How can a small protein grip a surface that mixes exposed greasy side chains with charged ones? On this target, a hydrolase, Leu107, Leu108, Phe111, Leu128 and Trp131 offer hydrophobic surface, while Arg20, Glu103, Arg132 and Glu136 bring charges that need water or polar partners. The starting binder, a 78-residue minibinder, meets them with three helices and an N-terminal loop.

Target sequence: MDIPSSFIIHESRYWILNQRMDSALPGYLMLSAKQMTNSLAALPLEAQAELGMLQARIQHAIEADLRPKRLYIGRFGHDAGYSIHFHFIPVYDWVEALFWLDERYRLLQTFGSIDSALLQTDGAELMLFVWREFCERPVPPPVQGPCVDDVIAALRSALDCELPH

Starting binder: MSFFRGDGGMSDFDLEILAEAHDVAYRYRYGGRDIDETIRELRRVYEKALNYSDNEALVFMLERALEILEEERREERR

All structures and outcomes here are computed, with each change judged by how a structure prediction model rates the interface. Every step makes one or more swaps in the binder and is compared with the incumbent, the best design so far.

Step 1. What does Phe3Arg do in the binder's N-terminal loop?

Result: By the model, the chance of binding is about the same. Neither the aromatic ring nor the charged replacement keeps a steady hold on the target, so there is little to gain or lose. The starting design remains the incumbent.

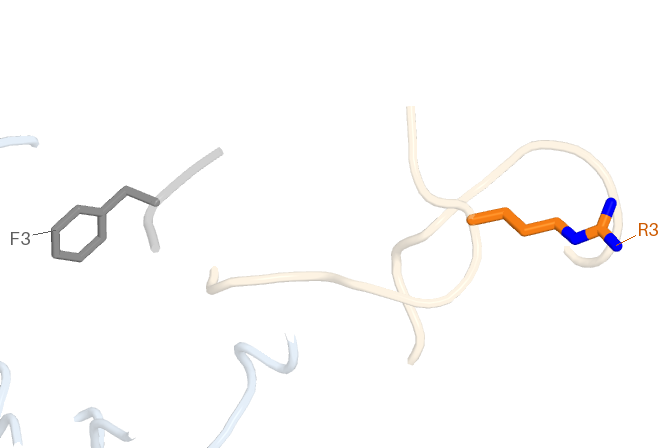
Phe3Arg, with the old binder laid onto the new pose and no target residue near enough to draw; close-ups show old side chains in gray, new ones in orange and target residues in blue. These views use one predicted model apiece and draw its polar contacts as dashes; a bond that most other predictions lack is treated as absent in the text.

Step 2. How does Asp7Phe/Leu58Val/Leu62Phe/Ala65Pro fare, spanning the loop and helix 3?

Result: The model finds binding far less likely and cannot place the binder reliably. In the incumbent, Asp7 hydrogen-bonds to target His85 and His87, which a phenyl ring cannot do. Leu58 rests on target Leu128, Leu62 grazes Leu107, and Ala65 meets Phe111. Proline may also disrupt helix 3, but no single swap can be blamed, and all are discarded.

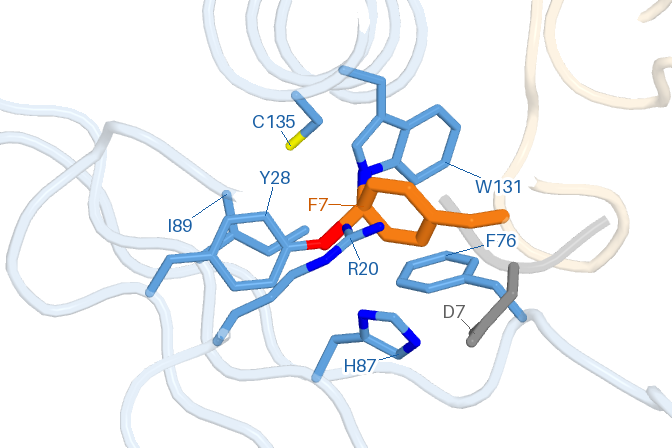
Asp7Phe, with target residues including Arg20, Phe76, His87 and Trp131.

Step 3. What follows from Ala25Pro/Tyr28Arg/Arg29Trp/Leu42Phe in helices 1 and 2?

Result: Binding becomes far less likely by the model, with no trustworthy pose. All four original residues lie against or near target Phe111, and Arg29 hydrogen-bonds to the target backbone there. A helix-bending proline and bulkier rings could spoil this fit, though their effects cannot be separated. The incumbent stands.

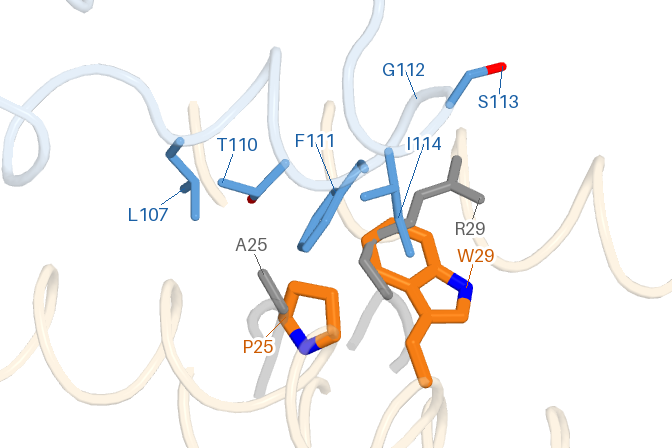
Arg29Trp and Ala25Pro, with target Leu107 and the stretch from Thr110 to Ile114.

Step 4. What about His22Gln/Ala57Ile/Leu58Tyr, in helices 1 and 3?

Result: This variant is less likely to bind, by the model, and is dropped. Beforehand, His22 hydrogen-bonds to the backbone of target Glu103, while Ala57 and Leu58 touch target Trp131 and Leu128. Enlarging both neighbors at once might crowd that patch, but the new pose is too uncertain to tell.

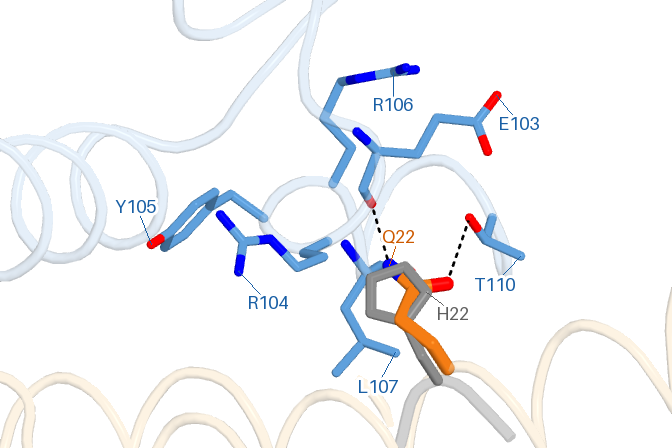
His22Gln, with target Glu103 through Leu107 and Thr110.

Step 5. What does Ser11Lys do, just ahead of helix 1?

Result: The model rates binding as less likely, so serine stays. Both side chains only brush target Arg132, and a new contact between binder Phe4 and target His85 does not rescue the design. Repulsion between lysine and arginine is a plausible cause.

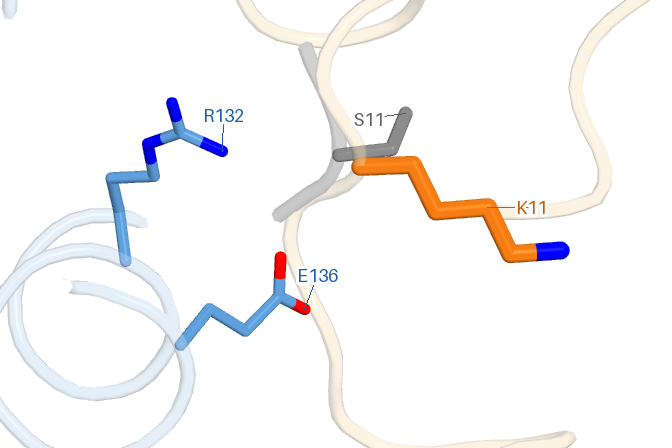
Ser11Lys, with target Arg132 and Glu136.

Step 6. How does the design respond to Tyr26Lys in helix 1?

Result: It is more likely to bind, by the model, and becomes the incumbent. Like tyrosine, lysine only skims target Glu103 and Thr110, but binder His22 now packs against Thr110 and hydrogen-bonds to it. A positive charge near Glu103 may help, although no salt bridge appears.

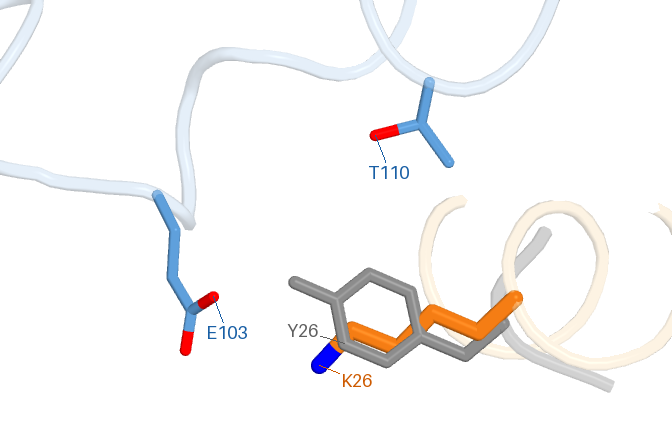
Tyr26Lys, with target Glu103 and Thr110.

Step 7. What comes of Met61Leu in helix 3?

Result: The modelled likelihood of binding rises, and Leu61 is carried forward. In the incumbent, methionine touches target Leu108, Ala124 and Glu125; leucine trades Ala124 for Leu107. Its branched, less flexible side chain may nest better among the target's leucines. Binder Arg29 loses a hydrogen bond to the backbone of target Thr110 along the way.

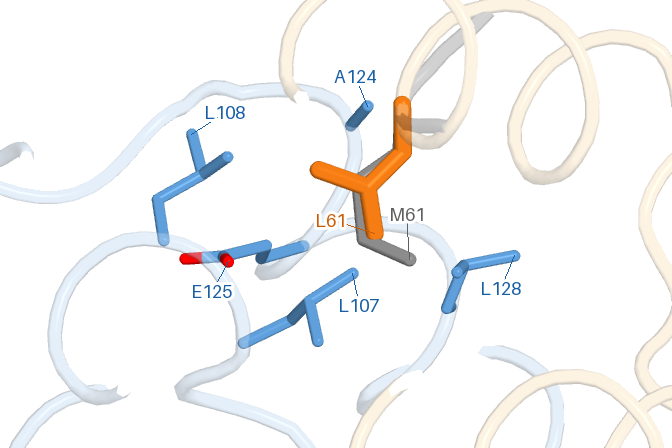
Met61Leu, with target Leu107, Leu108, Ala124, Glu125 and Leu128.

Step 8. What happens with Gly9His/His22Arg/Ala25Gly, in the loop and helix 1?

Result: The model judges this design more likely to bind, making it the incumbent. Where Gly9 made little contact, histidine hydrogen-bonds to target Arg20 and Glu136. Arg22 keeps the bond to the backbone of target Glu103 and adds a salt bridge to its side chain, while giving up Thr110. Gly25 loosens its touch on target Thr110 and Phe111. The new polar pairings may explain the gain, but none is tested alone.

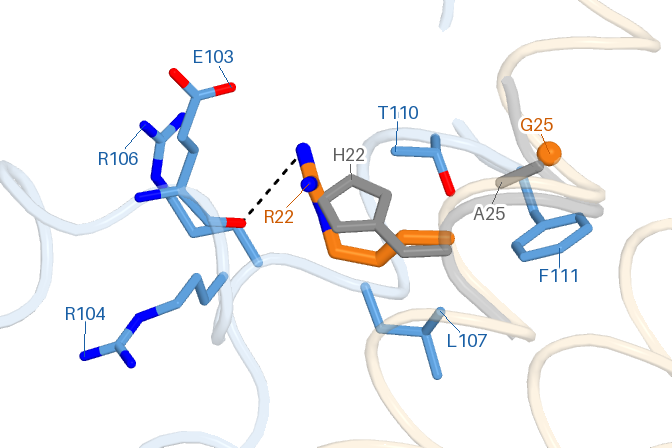
His22Arg and Ala25Gly, with target residues including Glu103, Arg104, Thr110 and Phe111.

Step 9. Where does Arg29Asn/Glu56Asp/Glu72Lys lead, in helices 1 and 3?

Result: Predicted binding is essentially unchanged, and the incumbent stays. Asn29 hydrogen-bonds to the backbone of target Thr110, as arginine does in the incumbent. Position 56 remains only loosely near target His78, and position 72 goes from grazing target Phe111 to resting on Gly112. These contacts seem peripheral.

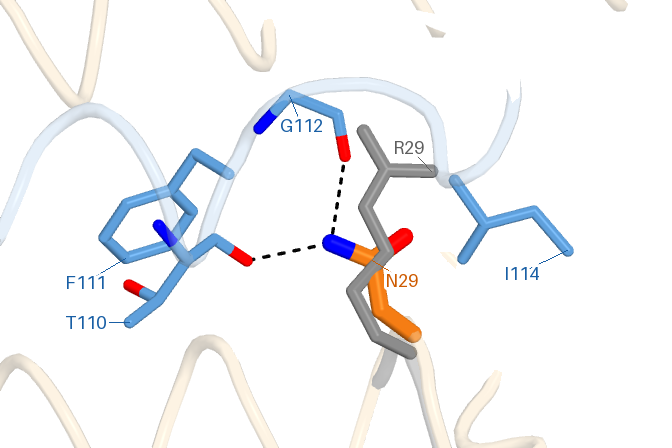
Arg29Asn, with target Thr110, Phe111, Gly112 and Ile114.

Step 10. What is the effect of Met1His/Arg29Phe/Phe60Met, in the loop and helices 1 and 3?

Result: The model sees no real difference, so none is kept. Position 1 has no steady partner either way. Phe29 exchanges arginine's hydrogen bond to target Thr110 for packing against Phe111, and Met60 loses phenylalanine's contact with target Ala124. These changes may cancel, or each may matter little.

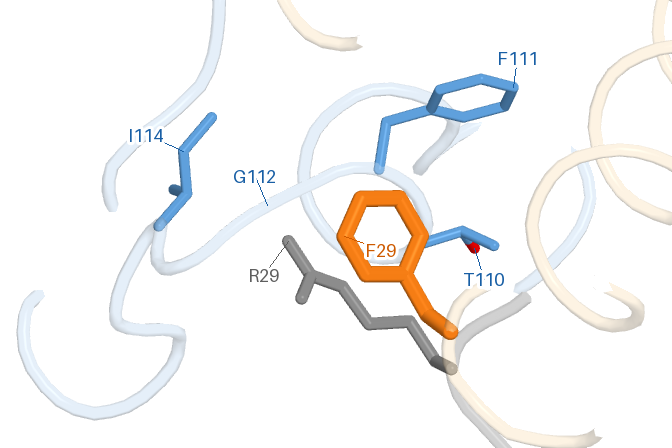
Arg29Phe, with target Thr110, Phe111, Gly112 and Ile114.

Step 11. What does Met1Ser do at the binder's tip?

Result: Binding is about as likely as before, by the model. Neither residue settles on the target, consistent with a free chain end. Met1 remains.

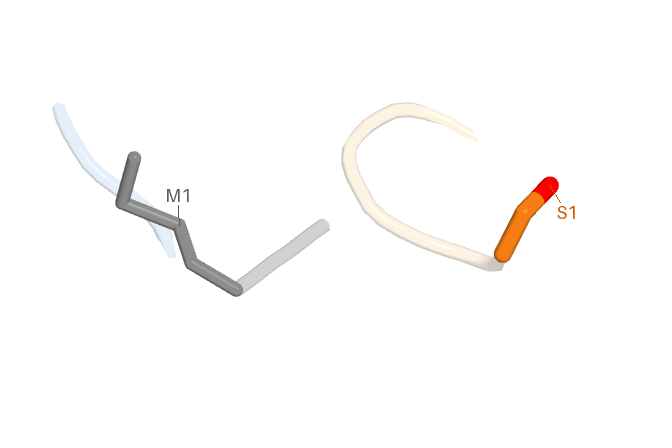
Met1Ser, with the old binder laid onto the new pose and no target residue within drawing range.

Step 12. How does Ala21Met play out in helix 1?

Result: It makes binding less likely in the model and is not kept. Alanine touches target Leu107, and methionine also reaches Phe111. Elsewhere, binder Glu72 gains a hydrogen bond to the backbone of target Ser113, but binder Leu15 loses target Tyr105. The longer side chain may nudge helix 1 out of position, so extra contact need not mean a better fit.

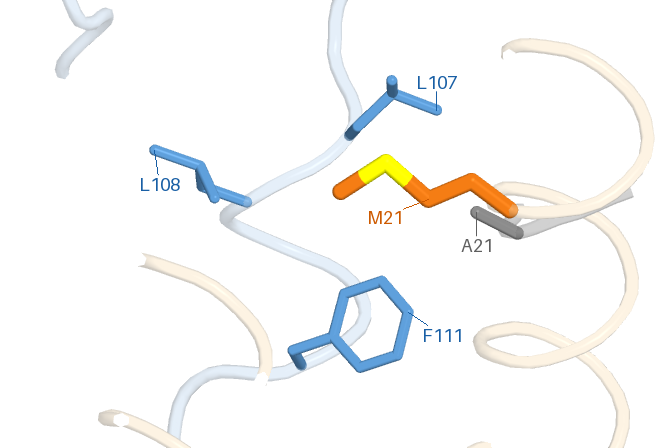
Ala21Met, with target Leu107, Leu108 and Phe111.

Step 13. What about Ser2Thr/Arg22Tyr/Gly25His/Ala65Leu, across the loop and helices 1 and 3?

Result: By the model, this design is less likely to bind, and the incumbent holds. Position 2 stays unengaged. Tyr22 rests on target Thr110, forfeiting arginine's salt bridge and hydrogen bond to Glu103. His25 and Leu65 add contacts around target Phe111, yet binder Phe60 and Leu61 lose target Ala124, and Leu61 also loses Leu128. Lost charge pairing or bulk that shifts helix 3 could be responsible.

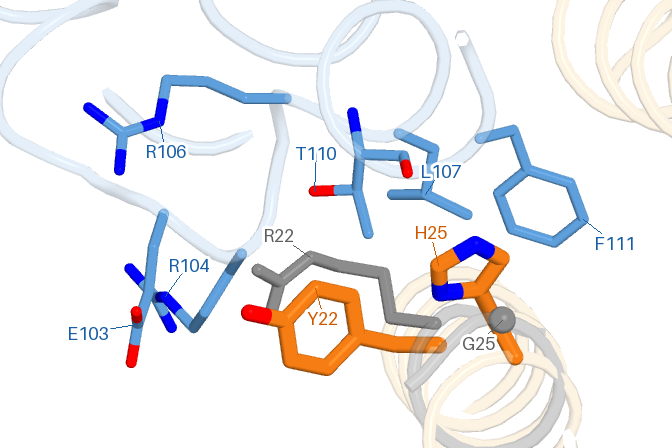
Arg22Tyr and Gly25His, with target residues including Glu103, Leu107, Thr110 and Phe111.

Step 14. How does Phe3Arg/Phe4Asn/Leu15Met/Ala57Val fare, in the loop and helices 1 and 3?

Result: Binding is more likely, by the model, and this becomes the incumbent. Two unengaged phenylalanines give way to Arg3, which forms a salt bridge with target Glu136, and Asn4, which hydrogen-bonds with target Asp79 and Tyr82. Binder Ser2 and Arg5 also engage that target loop. Met15 extends leucine's contact with target Tyr105 to Arg104 and Arg132. Val57 keeps alanine's partners, target Ala124 and Trp131, and adds Phe76, Met127 and Leu128.

An anchored loop and a better-filled hydrophobic patch are both plausible reasons, and the credit cannot be divided. Phe3Arg alone made no difference in step 1, so its salt bridge apparently depends on other swaps.

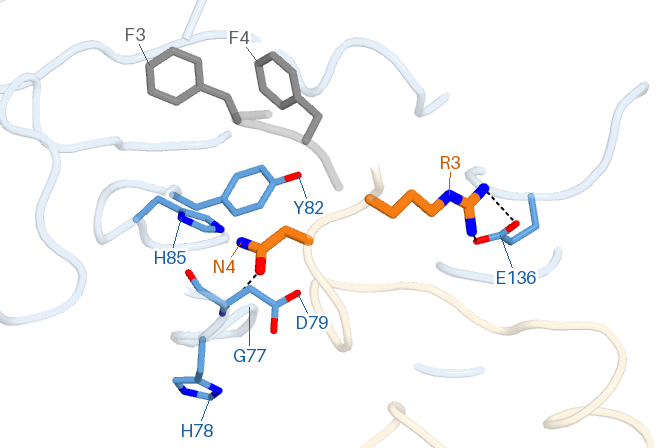
Phe4Asn and Phe3Arg, with the old binder laid onto the new pose and target residues including Asp79, Tyr82 and Glu136.

Step 15. What does Arg29Asn do on its own in helix 1?

Result: The model's estimate of binding holds level, and Arg29 stays. Arginine now hydrogen-bonds to the backbone of target Gln109 and Gly112 and leans on Thr110 and Ile114, whereas asparagine bonds to the backbone of Thr110. Either polar side chain seems adequate.

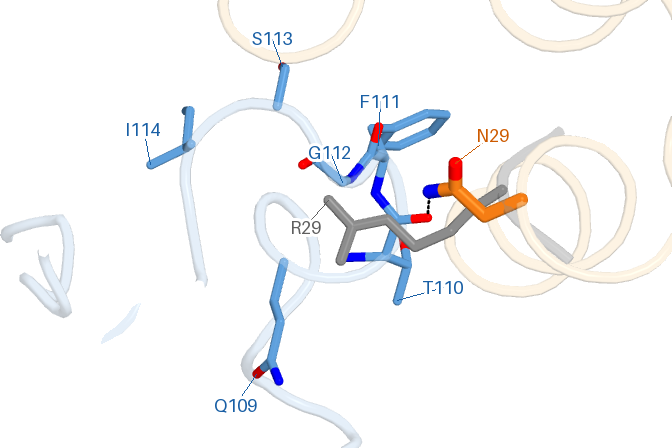
Arg29Asn, with the target stretch from Gln109 to Ile114.

The best design overall comes from step 14 and includes the swaps of steps 6, 7 and 8. Its interface is predicted with confidence, and by the model it is far more likely to bind than the start.

Final binder: MSRNRGDGHMSDFDMEILAEARDVGKRYRYGGRDIDETIRELRRVYEKALNYSDNEVLVFLLERALEILEEERREERR

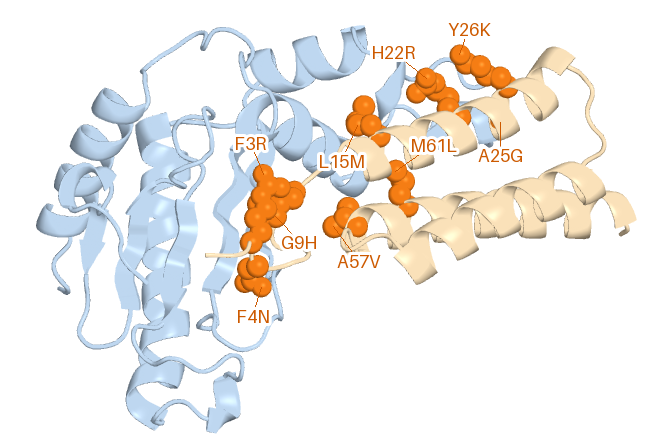
The final complex, with the target in pale blue, the binder in pale orange and side chains that differ from the start as orange spheres.

The predictions favor a hydrophobic face of modest side chains. Binder Val57, Leu58 and Leu61 cover the target surface around Ala124, Leu128 and Trp131, joined by Met10 and Met15 near target Arg132. Binder Ala21 meets target Leu107, while Val24, Leu42, Ala65, Ile68 and Leu69 surround target Phe111.

Around that face, they favor matched polar groups: binder Asp7 with target His85 and His87, Asp12 with target Arg132, Arg3 and His9 with target Glu136, and Asn4 and Arg5 with target Asp79. Positive residues at binder positions 22 and 26 appear to suit the region of target Glu103, although Arg22 ends up bonding to the backbone of Arg104 instead. Binder positions 1 and 29 are tolerant.

The model disfavors lysine at binder position 11 and methionine at 21. Helical prolines and extra bulk at binder positions 25 and 65 also look risky, though that evidence comes only from combined swaps.